Q: What chemical problem does this site pose for a binder?

A: The target, a GNAT superfamily N-acetyltransferase from Longimicrobium, mixes arginines, acidic residues and aromatic rings on one surface, so a charged side chain can meet attraction and repulsion close together. Every structure and binding effect described here is computed, not measured.

Q: The target sequence is: MEYRKAVDADVPLLADINRQLIEDEWDGGGMSMERLEARMRRWLEEGDYQATLFIENGQTVAYSLVSVDDEDDSAFIRHFFVLREHRGGGVGKRAIALLMAEIIPPSARVTLDVLASNGGGHHFWKSVGFQDYAIRMERLPVAEKSSGG

The starting minibinder, 92 residues long, is: MRYRRSSSANRKARRLARRAMRAGAMRRVGANLYLAEVEDEETGRRFFLVYDAQEDIAYLVSEDDPRYREARSRFRGPPYRPRPPEGLEEEE

Modelled complex:
């Protein structure tokens, strides 16, 4: 498996990957392709994140978006996505192995978030060495009565 | 909303928002909108840290910013209520 840093020419591809990533989440609310492209351009230009494309047999198979905070020796995986046509072949495990060995500093504490509804993602991250650190709990407020409702 | 401070202030706001979101320290006030009340350690001045989690945009709203009153109202106002799923409930 090879990898390379994403560049501006990759923005249409990365925005489409982001669209697919959002579709896999159930919490609603999508972004238009125009907004997804604009956000990706901001990420690449600002430099807070490194977007990486993972490549096997000349094809893009996975994507990661990672921020490294050198002030507190931490890294955050904002996005990790195995392209749908390349699932089921161990691509995710190989890509994470490269991400940890060659892209994220070995001294960094690495964190990520998994939605409670995403059991498959939770299982995957545990299978590659992540453990539960904390569980974010919420208690929704009592619904207010709406007038005219 | 427009932030009038320098780009370095915006970078600080993004860094702070990412840390606060991971720690669960921000109040959800919209579908993708989060607020936290923050205090300048040197001056004691209060700000709202605003984070749009969908766009990944962050900024600080100081007391002299025209947007401060709105941010405070949203922070102290009614809790955010997610939309119910579309379906049979539309006929209430």
């Amino acid at each position: 498996m090879e990898y390379r840093k994403a560049v501006d020419a990759d923005v249409p591809l990365l925005a489409d990957i982001n669209r697919q990533l959002i579709e896999d989440e159930w919490d609603g609310g999508g972004m238009s392709m125009e907004r997804l492209e604009a956000r990706m351009r901001r990420w690449l230009e600002e430099g807070d994140y490194q977007a990486t494309l993972f490549i096997e047999n000349g094809q893009t198979v996975a994507y990661s978006l990672v921020s490294v905070d050198d002030e507190d020796d931490s890294a955050f995986i904002r996005h990790f996505f195995v392209l749908r046509e390349h699932r089921g072949g161990g691509v995710g495990k190989r890509a994470i192995a490269l991400l940890m060995a060659e892209i994220i500093p070995p001294s960094a504490r690495v964190t990520l978030d998994v939605l409670a509804s995403n059991g498959g993602g939770h299982h995957f991250w545990k299978s590659v060495g992540f453990q539960d650190y904390a569980i974010r709990m919420e208690r929704l407020p009592v619904a207010e009565k709406s007038s005219g409702g | 909303m427009r932030y009038r401070r320098s780009s370095s202030a915006n970078r600080k706001a993004r860094r702070l928002a990412r840390r606060a979101m991971r720690a669960g320290a921000m109040r959800r006030v919209g579908a993708n909108l989060y607020l936290a009340e923050v205090e300048d350690e040197e001056t004691g001045r209060r700000f709202f840290l605003v984070y749009d989690a969908q766009e990944d945009i962050a900024y600080l709203v100081s007391e002299d910013d025209p947007r401060y009153r709105e941010a405070r109202s949203r922070f102290r106002g009614p809790p955010y209520r997610p939309r119910p799923p579309e379906g049979l409930e539309e006929e209430e």

Each round mutates the binder that is the running best. Does p.Ser6Asn + p.Glu55Asp + p.Asp65Glu weaken its interaction with the target?

A: Yes, the predicted interaction weakens, and no reliable pose emerges. Of these loop residues, only Glu55 has steady contacts beforehand, including salt bridges to target Arg35 and Arg42. The shorter aspartate may reach them poorly, but the three mutations cannot be judged separately.

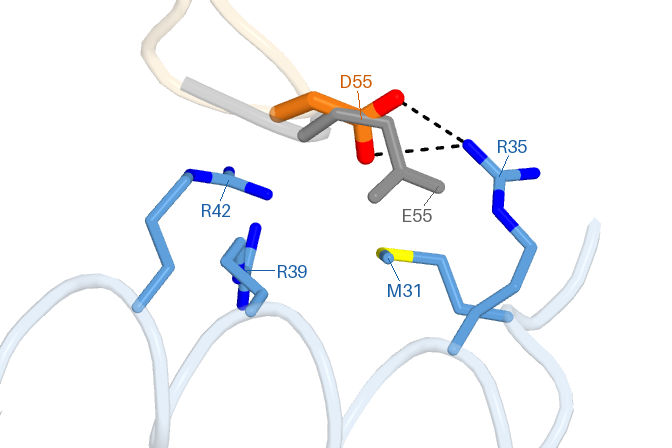
Binder p.Glu55Asp near target Arg35 and Arg42, with the old side chain gray, the new one orange and target residues blue. These views use one predicted model apiece and draw its polar contacts as dashes; a bond that most other predictions lack is treated as absent in the text.

Q: Say whether p.Gln54Arg hurts or helps binding.

A: It hurts, by prediction. Binder Gln54 rests against target Met31 and hydrogen-bonds to target Arg35, with a backbone hydrogen bond to Arg39. Added positive charge may be awkward there in this design, though the mutant's placement is too uncertain to tell.

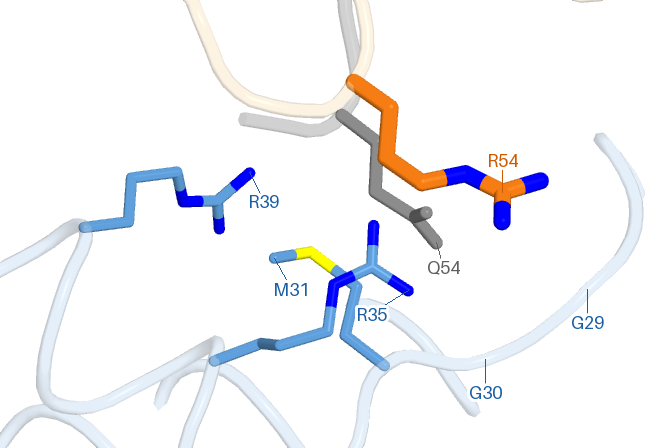
Binder p.Gln54Arg near target Met31, Arg35 and Arg39.

Q: True or false: p.Glu55Leu would boost affinity.

A: False; predicted affinity goes down, and the binder finds no dependable position. Leucine puts a hydrocarbon where glutamate meets target Arg35 and Arg42, which probably prefer a polar neighbor. The starting design remains the running best.

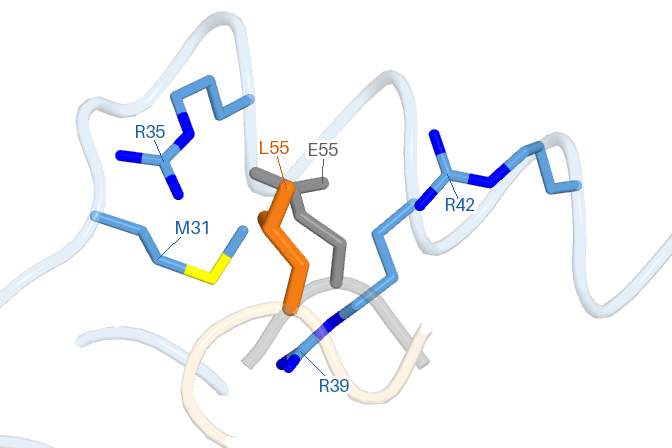
Binder p.Glu55Leu, laid onto the earlier pose, near target Arg35 and Arg42.

Q: Does p.Arg11Ile + p.Gln54Arg weaken the interaction?

A: No, the modelled interaction tightens, and both mutations are kept. In the binder's first helix, Ile11 settles against target Asp48, which Arg11 only grazes. Binder Arg54 keeps the contacts with target Met31 and Arg39 but faces Arg35 as a like charge. Elsewhere, binder Arg15 gains a salt bridge to target Asp48, while binder Arg19 loses one to target Asp72. Since p.Gln54Arg alone fares worse, Ile11 appears to make the difference, perhaps by reseating the helix.

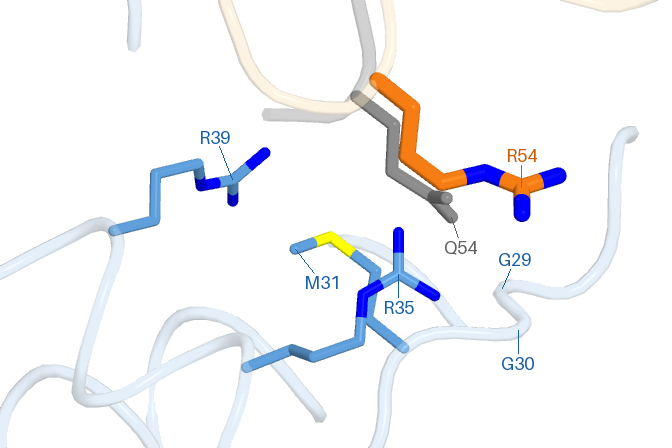
Binder p.Gln54Arg beside target Met31, Arg35 and Arg39.

Q: Does p.Arg15Asp hurt or help?

A: It hurts predicted binding severely, leaving no trustworthy pose. From the helix, binder Arg15 forms salt bridges with target Asp48 and Asp69 and hydrogen-bonds to the backbone of target Val68. Aspartate likely turns that attraction into repulsion.

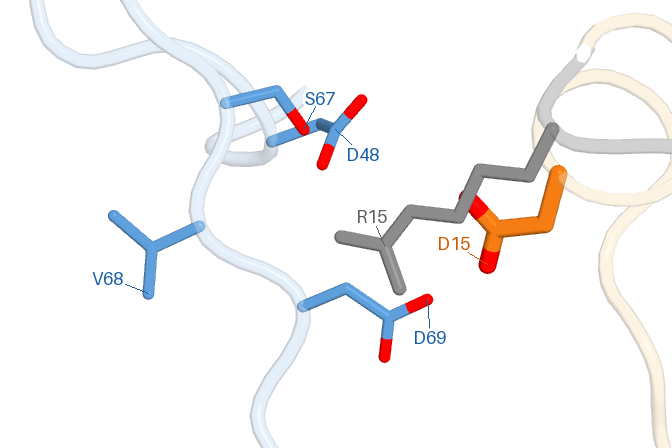
Binder p.Arg15Asp, laid onto the earlier pose, near target Asp48, Val68 and Asp69.

Q: True or false: p.Ala53Tyr would raise affinity.

A: True, computed affinity goes up, and Tyr53 joins the running best. This loop position goes from brushing target Arg78 to making a backbone hydrogen bond with it. Binder Arg22 also trades a hydrogen bond to target Thr111 for a salt bridge to target Asp72, while nearing the like charge of Arg109. The larger side chain may help seat the loop.

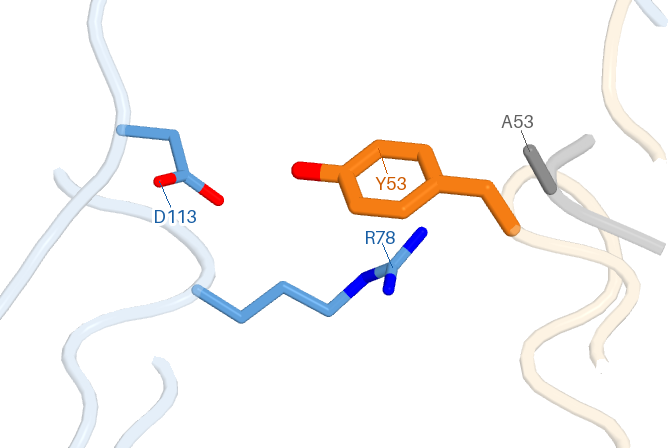
Binder p.Ala53Tyr near target Arg78 and Asp113.

Q: Does p.Pro82Ala weaken the interaction?

A: No, it is predicted to tighten, so Ala82 stays. In the binder's fourth strand, Pro82 leans on target Leu140, whereas alanine has no lasting partner. Binder Arg81 also loses its packing against target Pro141. These losses do not explain the gain.

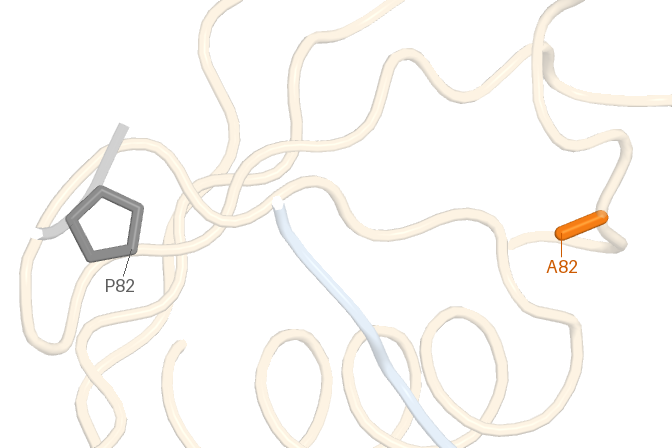
Binder p.Pro82Ala, with the old binder laid onto the new pose and no target residue close enough to draw.

Q: Say whether p.Arg22Val hurts or helps.

A: Neither; predicted binding is about the same, and Arg22 is retained. Valine still packs from the helix against target Tyr133, but gives up a backbone hydrogen bond to it and the salt bridge to target Asp72. Escaping target Arg109's positive charge may compensate, as may a new salt bridge between binder Arg18 and target Asp113.

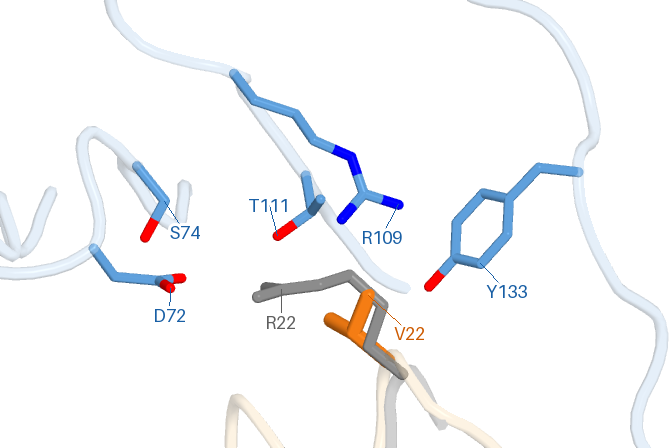
Binder p.Arg22Val near target Asp72, Arg109 and Tyr133.

Q: True or false: p.Phe48Tyr would boost affinity.

A: False; expected affinity stays level, and Phe48 remains. Neither ring makes steady target contact from the binder's second strand, so the added hydroxyl has no evident partner there.

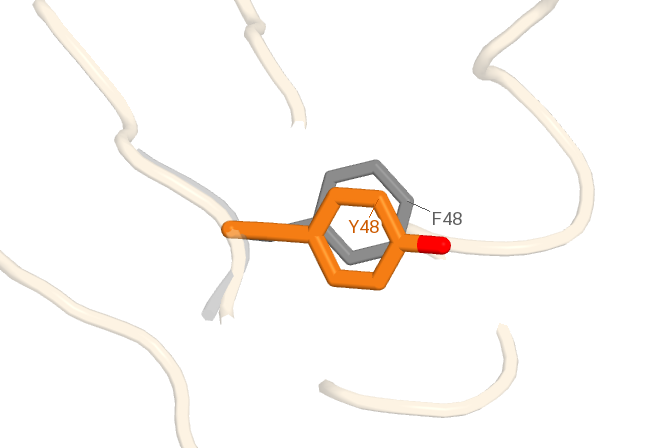
Binder p.Phe48Tyr, with no target residue close enough to draw.

Q: Does p.Phe75Met + p.Pro84Ile + p.Glu90Pro weaken the interaction?

A: No, the computed interaction tightens, and all three are carried forward. None of these loop positions steadily touches the target before or after. Binder Tyr53 gains packing against target Arg78, suggesting an indirect effect that cannot be assigned to any one mutation.

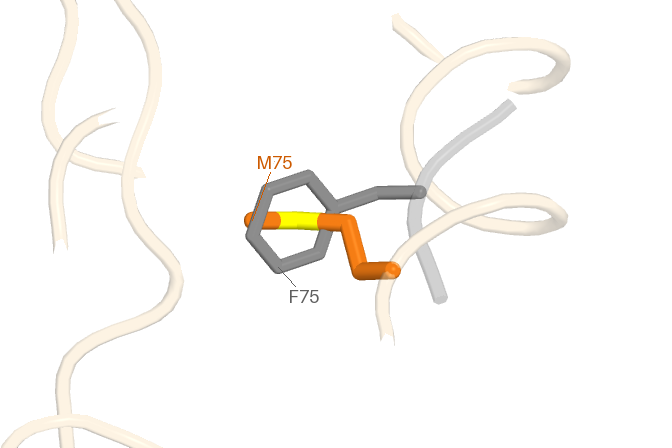
Binder p.Phe75Met, with no target residue within drawing range.

Q: Does p.Tyr51Leu hurt or help?

A: Neither, in the prediction, so Tyr51 stays. Leucine removes a hydrogen bond from the binder's second strand to target Arg78, which suggests that this bond is dispensable.

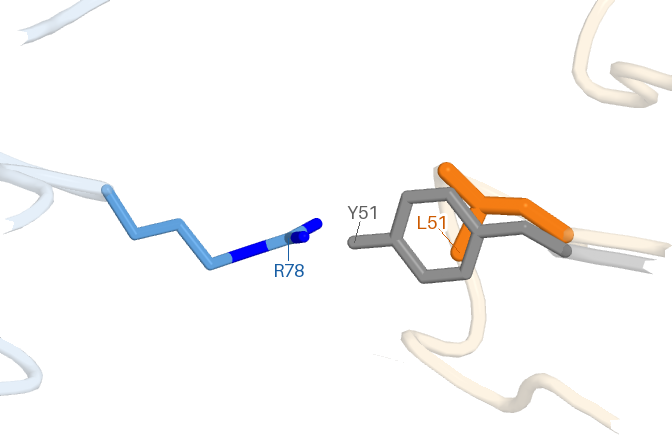
Binder p.Tyr51Leu near target Arg78.

Q: True or false: p.Glu55Gln would increase affinity.

A: False; modelled affinity holds level, and Glu55 is retained. Glutamine loses the salt bridge to target Arg35 but keeps the backbone hydrogen bond to target Arg42. Given leucine's poorer result in the starting design, polarity and length may matter more than charge.

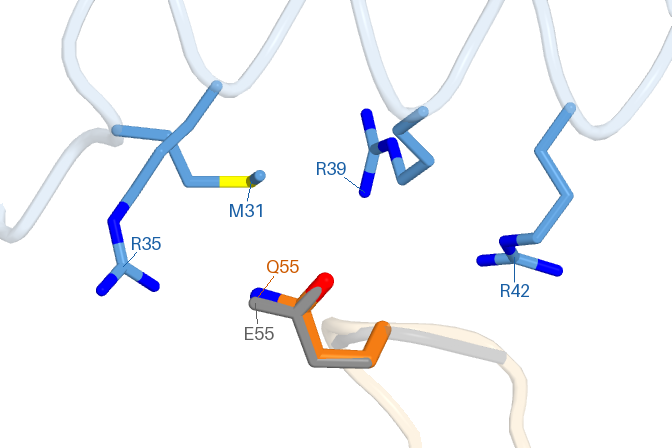
Binder p.Glu55Gln near target Arg35 and Arg42.

Q: Does p.Arg14Leu + p.Met21Leu + p.Tyr51Gln weaken the interaction?

A: Yes, it greatly weakens the predicted interaction, and no convincing pose remains. Binder Arg14, though near target Arg42, forms salt bridges with target Glu46 and Asp48 that leucine cannot make. Binder Met21 only skims target Arg136, and binder Tyr51 tolerates leucine, so losing Arg14 is the likeliest cause, although it is not isolated.

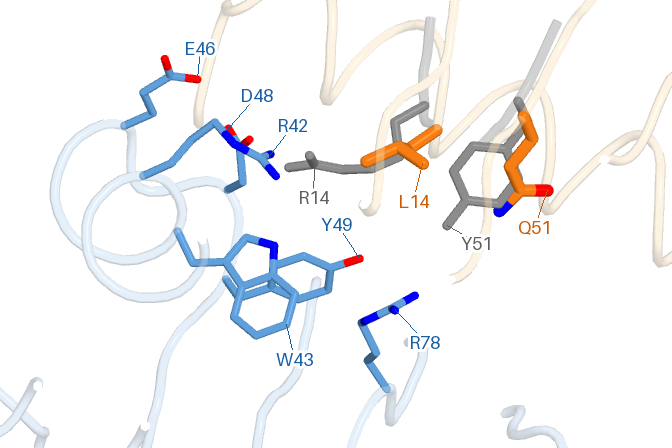
Binder p.Arg14Leu + p.Tyr51Gln near target Arg42, Glu46, Asp48 and Arg78.

Q: Say whether p.Tyr51Gly + p.Asp56Asn hurts or helps.

A: It hurts badly in the model, which cannot place the binder reliably. Binder Asp56, on the third strand, hydrogen-bonds to target Trp43 and Tyr49, forms a salt bridge with target Arg78, and packs against all three. Asparagine removes the charge, while glycine removes binder Tyr51's bond to the same arginine and may loosen its strand. Either or both could be responsible.

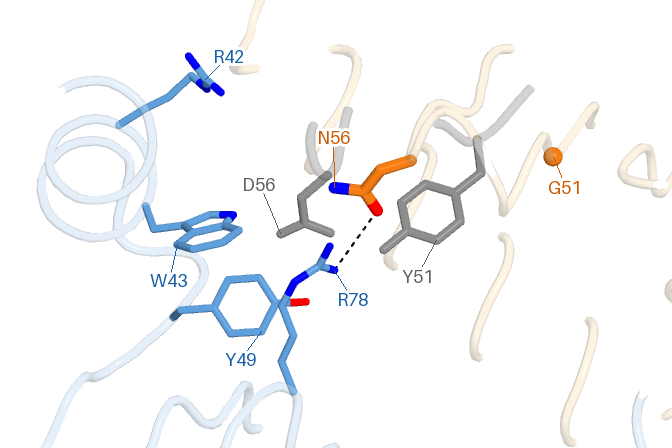
Binder p.Tyr51Gly + p.Asp56Asn near target Trp43, Tyr49 and Arg78.

Q: True or false: p.Arg15Glu would boost affinity.

A: False; predicted affinity falls. Glutamate loses the bonds to target Asp48 and Val68 and brings negative charge close to target Asp69. Binder Arg18 picks up a salt bridge to target Asp48, apparently without making up the loss. As with aspartate, charge mismatch is the probable reason.

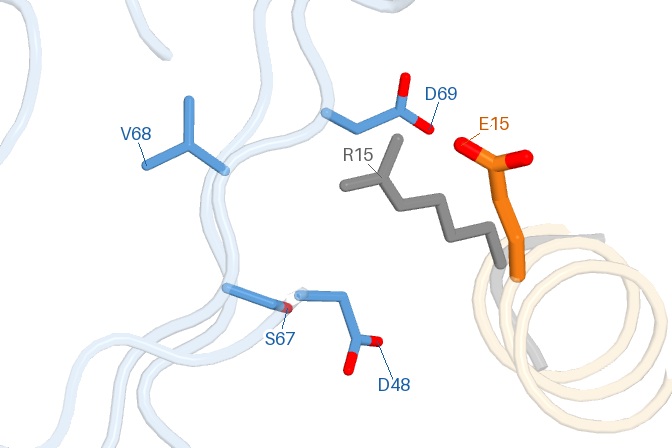
Binder p.Arg15Glu near target Asp48, Val68 and Asp69.

Q: Does p.Ile11Arg + p.Tyr53Ala + p.Arg54Gln weaken the interaction?

A: Yes, restoring these starting residues weakens the computed interaction. Binder position 11 stops packing against target Glu46. Position 53 loses its packing against target Trp26 and Arg78 and its hydrogen bond to target Asp113. Binder Gln54 regains its hydrogen bond to target Arg35, and binder Glu55 its salt bridge to target Arg42, but the combined losses seem to outweigh these gains.

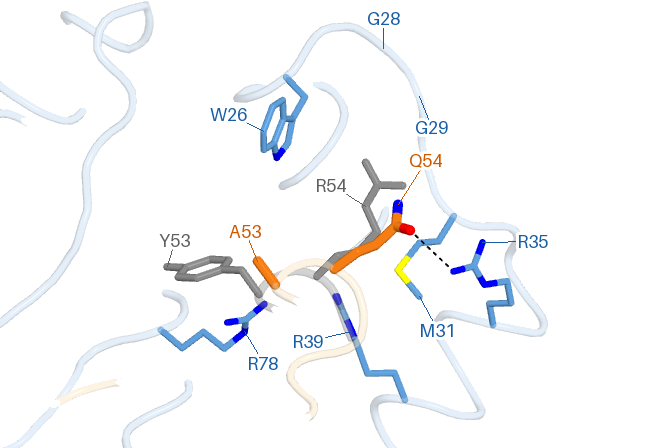
Binder p.Tyr53Ala + p.Arg54Gln near target Trp26, Met31, Arg35 and Arg78.

Q: Which design is best overall?

A: The one carrying p.Arg11Ile + p.Ala53Tyr + p.Gln54Arg + p.Phe75Met + p.Pro82Ala + p.Pro84Ile + p.Glu90Pro, which is predicted to bind far better than the start, with a confidently modelled interface.

Its sequence is: MRYRRSSSANIKARRLARRAMRAGAMRRVGANLYLAEVEDEETGRRFFLVYDYREDIAYLVSEDDPRYREARSRMRGPPYRARIPEGLEPEE

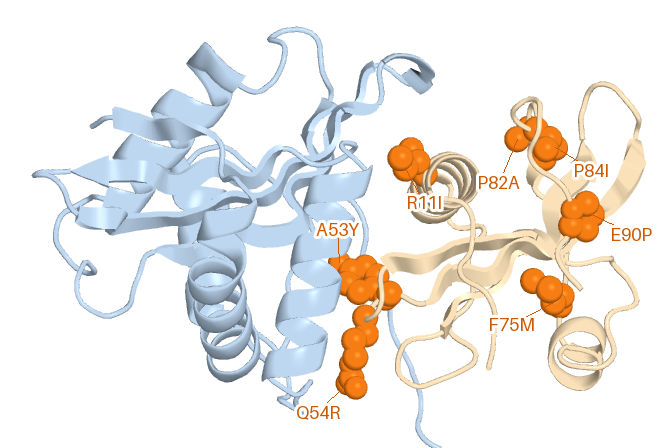
The final complex, with the target pale blue, the binder pale orange and side chains that differ from the start as orange spheres.

Q: What does this target want from a binder?

A: The predictions favor matching charge patch by patch. On the binder's helix, that means arginine at 15 facing target Asp48 and Asp69, and probably arginine at 14, with isoleucine at 11, against target Glu46 and Asp48. In the binder's loop and adjoining strand, they favor tyrosine at 53 against target Trp26, Arg78 and Asp113, glutamate or glutamine at 55, and probably aspartate at 56 among target Trp43, Tyr49 and Arg78.

Binder positions 22, 48 and 51 tolerate the single mutations tested, while Ala82 and the Met75, Ile84 and Pro90 group are favored without steady contacts. The predictions argue against acidic residues at 15, leucine at 55, arginine at 54 without isoleucine at 11, and combinations that strip the charge from 14 or 56.